# Fitting a minibinder to a DUF4878 domain-containing protein

How does a small helical protein grip a surface that is both greasy and polar? This site on a DUF4878 domain-containing protein from an unclassified Paenibacillus mixes aromatic rings with charged side chains and exposed backbone. A binder must cover the nonpolar parts while finding partners for polar groups it shields from water.

Target: MLDGFRTIKQQKLSDDPELNSVVVSYLDDFNDIYKWSEYASDDFIAKVYMWCSGDTSESKTIDEMKALYAEISKETANITDYEINEMNKINADEYEVVVYRSWDNGSDDTAVYSMIKMDGVWKVDDRY

Starting binder: SDEERLRELAEELERLLEDPNASVREIRDVAQEFMILMEETGSDDEEYKEVLKKYFQKAVELV

A model of the two together, with the target as the first chain:
């Protein structure tokens, strides 16, 4: 249900509205790989799959990777809120984004994402 | 030896998973080495399987 708790309290956004839209959309959709993957590069999806499965074989299609991640994520926590704390320009096609996240298991953390512009479209490409 | 390395990796991974300040990259690197070595050696140790279960329960938080 889209009425699940999400609060945008304080967002330190960039001067690039398309970048801002991609970052917000990725975070809004974080709990559903079939949604957040629309804002991520295929390379990032493959990295996430490897991190969560340990499979380095390169034998899976992107769609297969999404399906396996979706199964794994059924047993994990979901984010309930986020705050974008920094958007740091590296160059015209690359930003670092620092995000505070709250989880439904009561924990919190900070994630640093690499955003890259690929063929005119911003994508999440890495997580540090 | 492989058995000693597996034990070291299991202990390190479990420590990192409980450390709120642990680096995501470090957790991912240790977990990957541990999984590869378990596969290479054919380990079926229940303690090691339990450590991996803890890692997988937390894996989405590494994204």
């Amino acid at each position: 249900m889209l009425d699940g708790f999400r609060t945008i309290k304080q967002q330190k956004l960039s001067d690039d509205p398309e970048l801002n839209s991609v970052v917000v959309s990725y975070l809004d959709d974080f709990n559903d790989i079939y949604k957040w993957s629309e804002y991520a590069s295929d390379d990032f999806i493959a990295k996430v799959y490897m991190w969560c499965s340990g499979d380095t074989s390169e034998s899976k299609t992107i769609d297969e990777m999404k399906a396996l991640y979706a199964e794994i994520s059924k047993e994990t926590a979901n984010i309930t809120d986020y705050e974008i704390n920094e958007m740091n320009k590296i160059n015209a096609d690359e930003y670092e984004v620092v995000v505070y996240r709250s989880w439904d298991n009561g924990s919190d953390d900070t994630a640093v994402y690499s955003m890259i512009k690929m063929d005119g479209v911003w994508k999440v490409d890495d997580r540090y | 030896s492989d058995e000693e390395r597996l034990r070291e990796l299991a202990e390190e991974l479990e420590r990192l998973l409980e450390d709120p300040n642990a680096s995501v990259r470090e957790i991912r690197d240790v977990a990957q080495e541990f999984m590869i070595l378990m596969e290479e050696t054919g380990s079926d140790d229940e303690e090691y399987k339990e450590v991996l279960k803890k890692y997988f329960q937390k894996a989405v938080e590494l994204v």

Every structure and outcome here is computed, so treat each as a plausible guess rather than a measurement.

The 63-residue binder meets the target through helices 2 and 3 and its C-terminus. Each mutant is made from and compared with the incumbent, the best design so far, and only improvements carry forward.

## R28I

What does R28I do to the interaction?

Prediction: It loosens it. Both side chains at this helix 2 position rest against target W51, but isoleucine cannot make arginine's hydrogen bond to the target's R127 backbone. Binder R25 picks up a bond there, apparently without making good the loss.

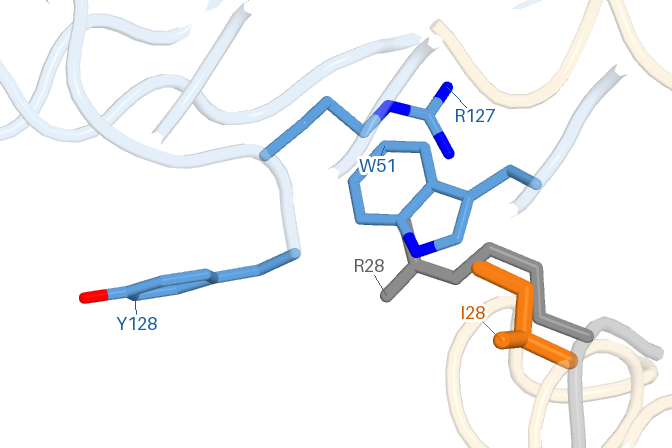
R28I near target W51, R127 and Y128, with the old side chain gray, the new one orange and target residues blue. Each close-up shows one of several predicted models, with close polar atoms joined by dashes; the text follows the consensus of the predictions, so the two can differ.

## Q57T

Does Q57T make the association less stable?

Prediction: No, stability is about the same. Either residue on helix 3 merely grazes target T76, so little seems to be at stake.

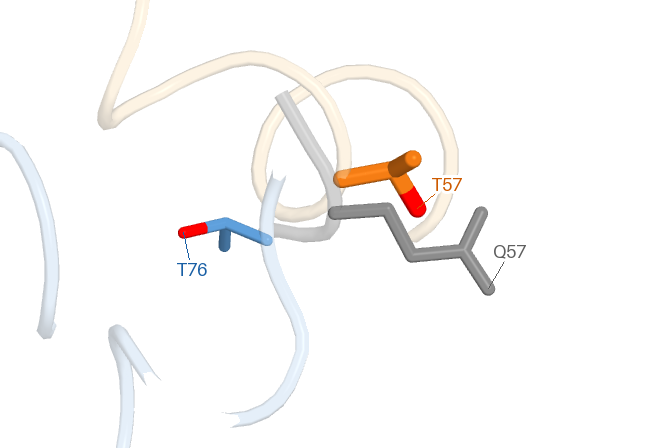
Q57T beside target T76.

## F56A

Is it true that F56A would impair recognition?

Prediction: Not true; recognition stays steady. Removing the ring from helix 3 gives up packing against target C52 and S53. Binder Y55 now leans on target W51, which may compensate.

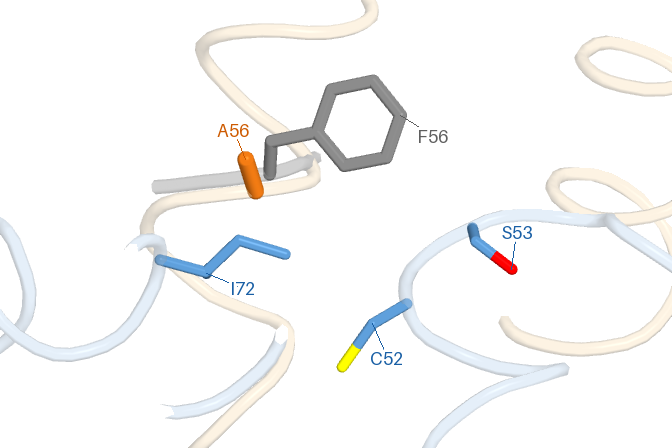
F56A with target C52, S53 and I72.

## M35E/L62T

How does M35E/L62T affect the interaction?

Prediction: It loosens it greatly. In the incumbent, M35 on helix 2 covers target G54, while the L62 backbone on helix 3 hydrogen-bonds to target R127. The mutant cannot be placed reliably, and neither edit can be blamed alone.

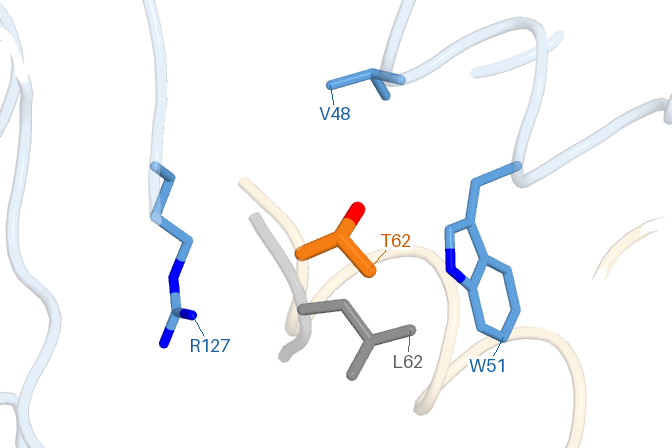
L62T with target V48, W51 and R127.

## R28M

Does R28M destabilize the association?

Prediction: Yes, it becomes less stable. Methionine keeps contact with target W51 and adds target M50, but loses the bond to the target's R127 backbone. Extra nonpolar contact seems a poor trade for that bond.

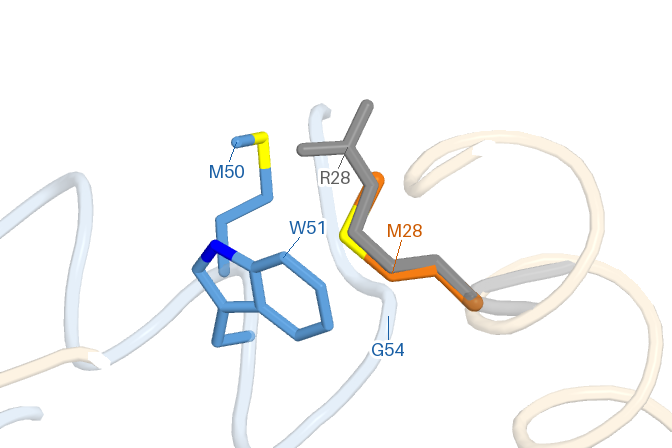
R28M near target M50, W51 and G54, with the old binder overlaid on the new pose.

## L62W

Would L62W impair recognition?

Prediction: Yes, severely. L62 bonds to target R127 through its backbone, which tryptophan could also do, yet no dependable bound arrangement emerges. The bulky ring may not fit at the end of helix 3.

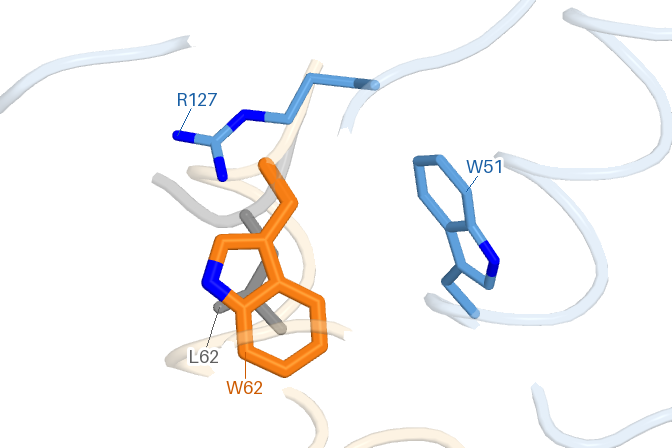
L62W with target W51 and R127.

## M35I

What does M35I do to the interaction?

Prediction: It tightens it greatly, and this mutant becomes the incumbent. Both residues lie against target G54, so the contacts do not explain the gain. Perhaps a compact side chain, branched near the backbone, settles more readily onto glycine than flexible methionine does.

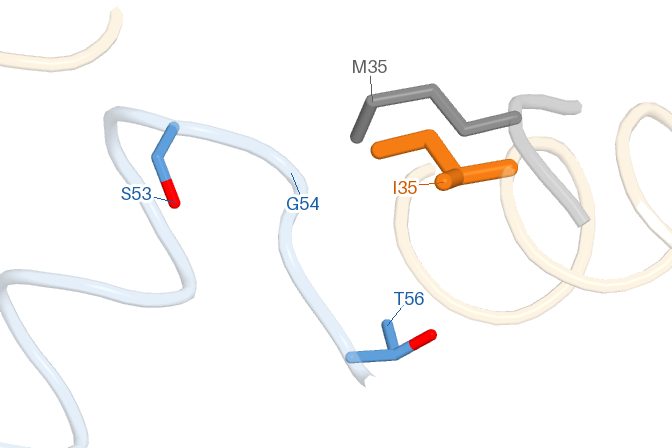
M35I with target S53, G54 and T56.

## A59E

Does A59E make the association less stable?

Prediction: Yes, far less stable. Alanine's methyl group on helix 3 sits against target C52, whereas the mutant has no trustworthy placement. A long, charged side chain probably lacks both room and water there.

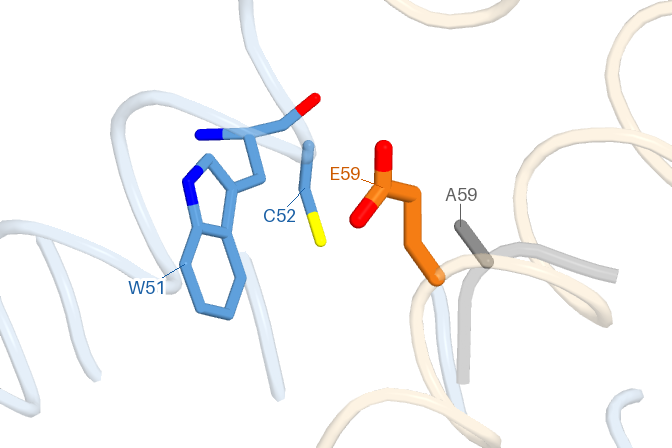
A59E with target W51 and C52.

## Q32M

Is it true that Q32M would impair recognition?

Prediction: Not true; recognition improves, and Q32M joins the incumbent. Glutamine on helix 2 contacts target M50, while methionine also reaches target W51. A flexible nonpolar chain plausibly suits this greasy patch better than an amide.

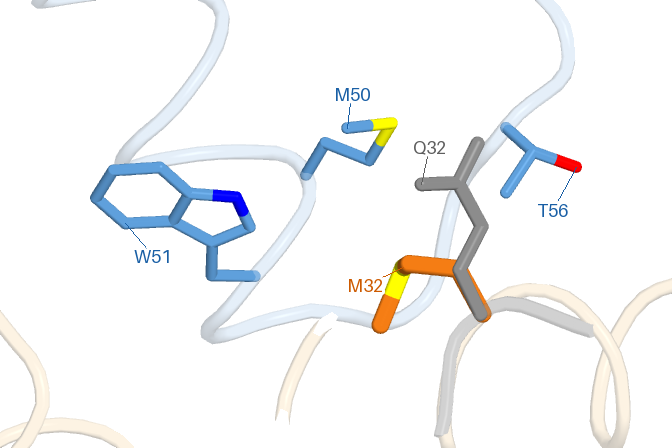
Q32M with target M50, W51 and T56.

## V24A/E61Q

What happens to the interaction with V24A/E61Q?

Prediction: It tightens, and both edits carry forward. On helix 2, alanine largely withdraws from target R127 and Y128. On helix 3, glutamine removes a negative charge near target D109, keeps contact with target W103 and N105, and gains a hydrogen bond to target S107, though its backbone bond to target R127 goes. Relieved repulsion is a tempting explanation, but neither edit is tested alone.

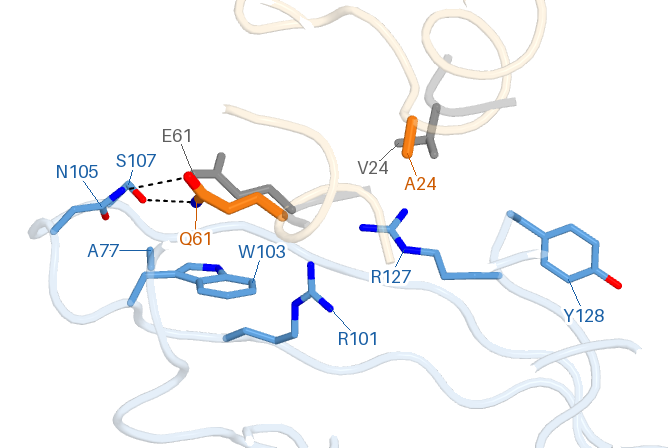
V24A/E61Q with target R101, W103, N105, S107, R127 and Y128.

## L62N

Does L62N destabilize the association?

Prediction: Yes, stability falls. Leucine now only brushes target R127, and asparagine only brushes target W51 and R127, so direct contacts explain little. Asparagine's lower helix propensity might fray the end of helix 3.

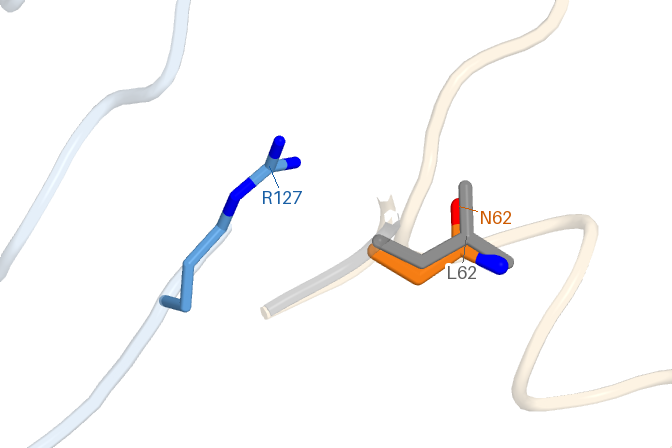
L62N beside target R127.

## R25Q/Y55I

Would R25Q/Y55I impair recognition?

Prediction: Yes, badly. On helix 2, position 25 loses its salt bridge to target D126 and most of its contact with target Y128. On helix 3, position 55 loses its hydrogen bond to the target's W51 backbone. This mutant cannot separate the two costs.

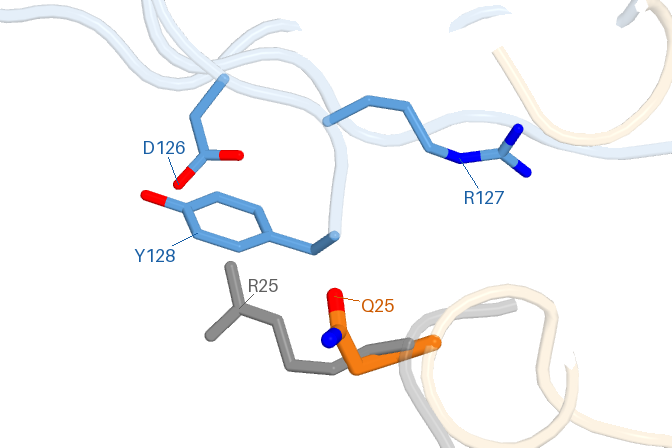
R25Q with target D126, R127 and Y128.

## F56V

What does F56V do to the interaction?

Prediction: It loosens it sharply. The ring now spans target C52, S53 and G54, while valine hardly reaches the surface. Since alanine is tolerated in the starting design, size alone is no explanation. The ring may matter more in this incumbent, or valine's branching may sit badly in the helix.

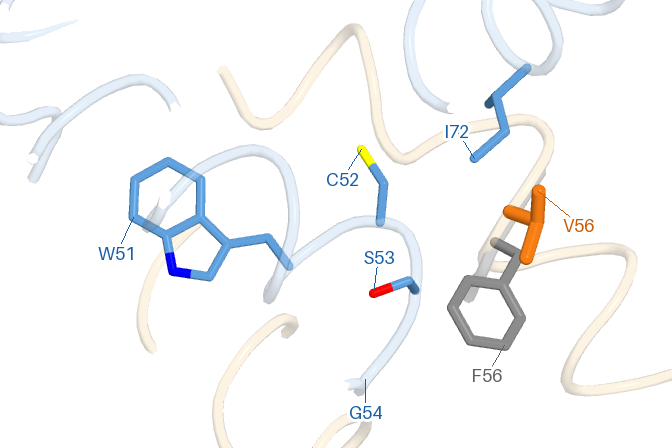
F56V with target W51, C52, S53, G54 and I72.

## R28P

Does R28P make the association less stable?

Prediction: Yes, it does. Proline still meets target W51, but the bond to the target's R127 backbone is lost again. Proline may also strain helix 2.

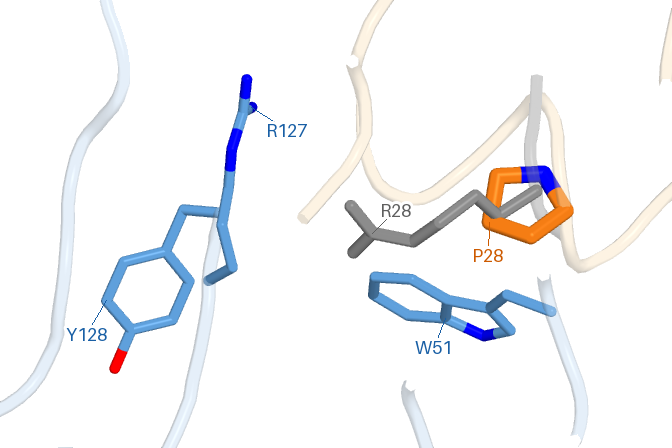
R28P with target W51, R127 and Y128.

## I35T

Is it true that I35T would impair recognition?

Prediction: Not true; recognition holds steady, and isoleucine stays. Threonine covers target G54 too. Both residues branch at the beta carbon, suggesting that shape counts for more than greasiness here.

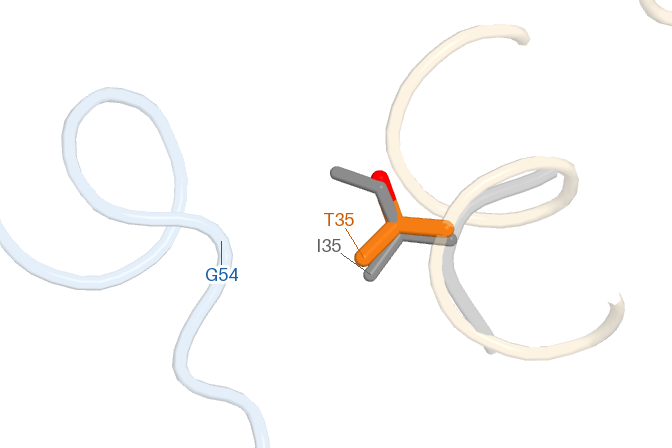
I35T beside target G54.

## R28L/Y55F

How does R28L/Y55F affect the interaction?

Prediction: It loosens it. Leucine stays against target W51 and phenylalanine skims it, but the hydrogen bonds to the target backbone at R127 and W51 both disappear. Either loss could contribute.

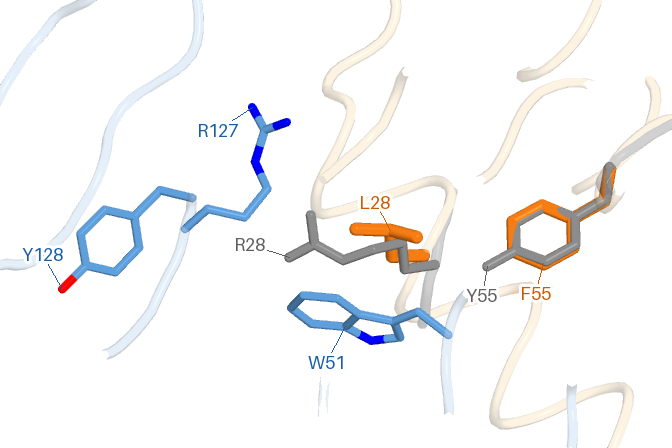
R28L/Y55F with target W51, R127 and Y128.

## R25E/I36M

Does R25E/I36M destabilize the association?

Prediction: No, stability is about the same. Glutamate forfeits the salt bridge to target D126 but still rests on target Y128. Further along helix 2, methionine takes over isoleucine's contact with target T56. The bridge looks dispensable, unless the edits offset each other.

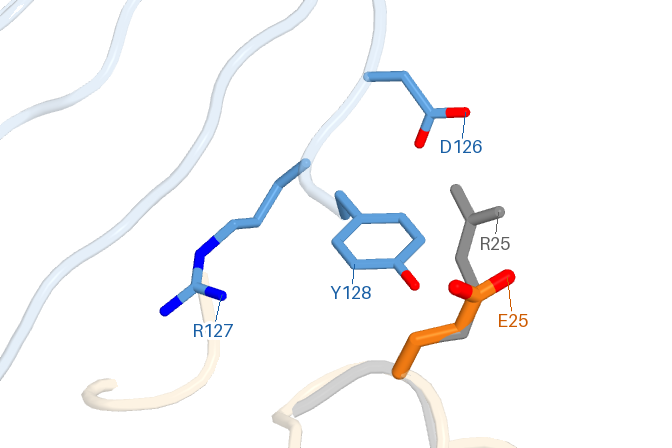
R25E with target D126, R127 and Y128.

## R25M

Would R25M impair recognition?

Prediction: No, recognition stays steady. This single edit also drops the bridge to target D126 while keeping contact with target Y128. The charge pair apparently adds little, which points toward Y55I as the likelier problem in R25Q/Y55I, although glutamine also weakens the target Y128 contact.

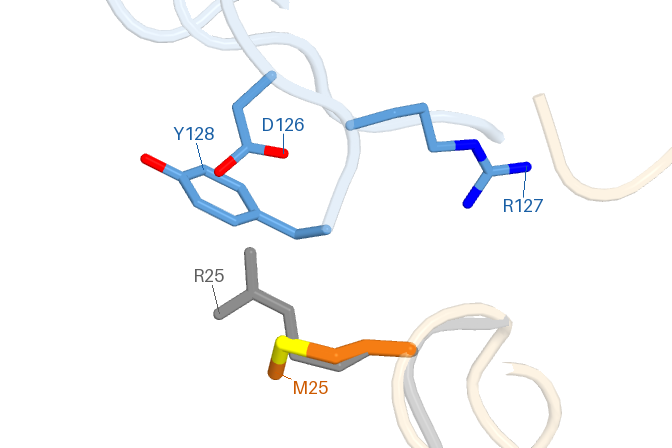
R25M with target D126, R127 and Y128.

## Q57L

What does Q57L do to the interaction?

Prediction: Nothing notable; the interaction holds. Neither glutamine nor leucine makes lasting contact with the target from this spot on helix 3.

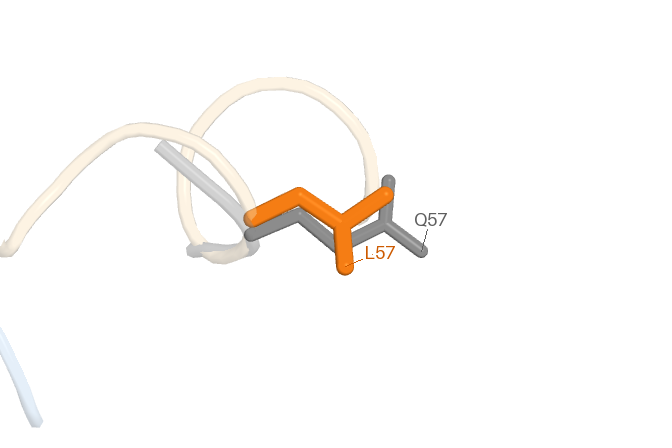
Q57L, with no target residue near enough to draw.

## The final design: V24A/Q32M/M35I/E61Q

The best design carries these four edits. It is predicted to bind far better than the start, with a confidently modelled interface.

Final binder: SDEERLRELAEELERLLEDPNASAREIRDVAMEFIILMEETGSDDEEYKEVLKKYFQKAVQLV

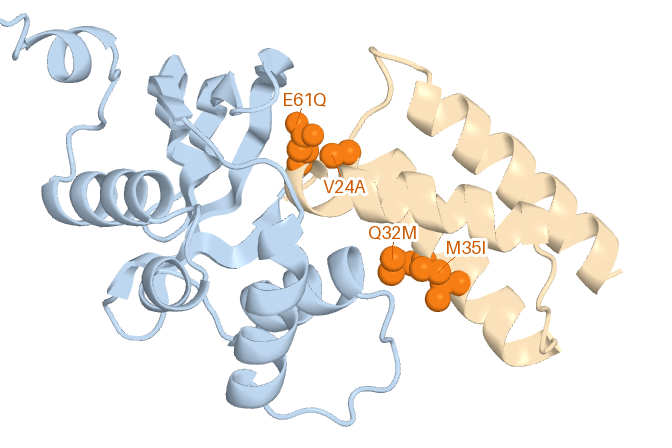
The final complex, with the target pale blue, the binder pale orange and the changed side chains as orange spheres.

## What this target wants

On helix 2, the predictions favor arginine at binder position 28, where it both lies against target W51 and bonds to the target's R127 backbone. They favor methionine at 32 over target M50 and W51, and a compact, branched isoleucine or threonine at 35 over target G54.

On helix 3, they favor tyrosine at 55 for the target's W51 backbone, phenylalanine at 56 across target C52 to G54, a small alanine at 59 and leucine at 62. Neutral glutamine at 61 is favored together with alanine at 24. Binder V63, never edited, nestles against target F30 and V48 while its backbone bonds to target R101, Y113 and R127.

Binder positions 25 and 57 look permissive. The predictions argue against giving up side-chain hydrogen bonds to the target backbone, and against valine at 56, glutamate at 59, and tryptophan or asparagine at 62.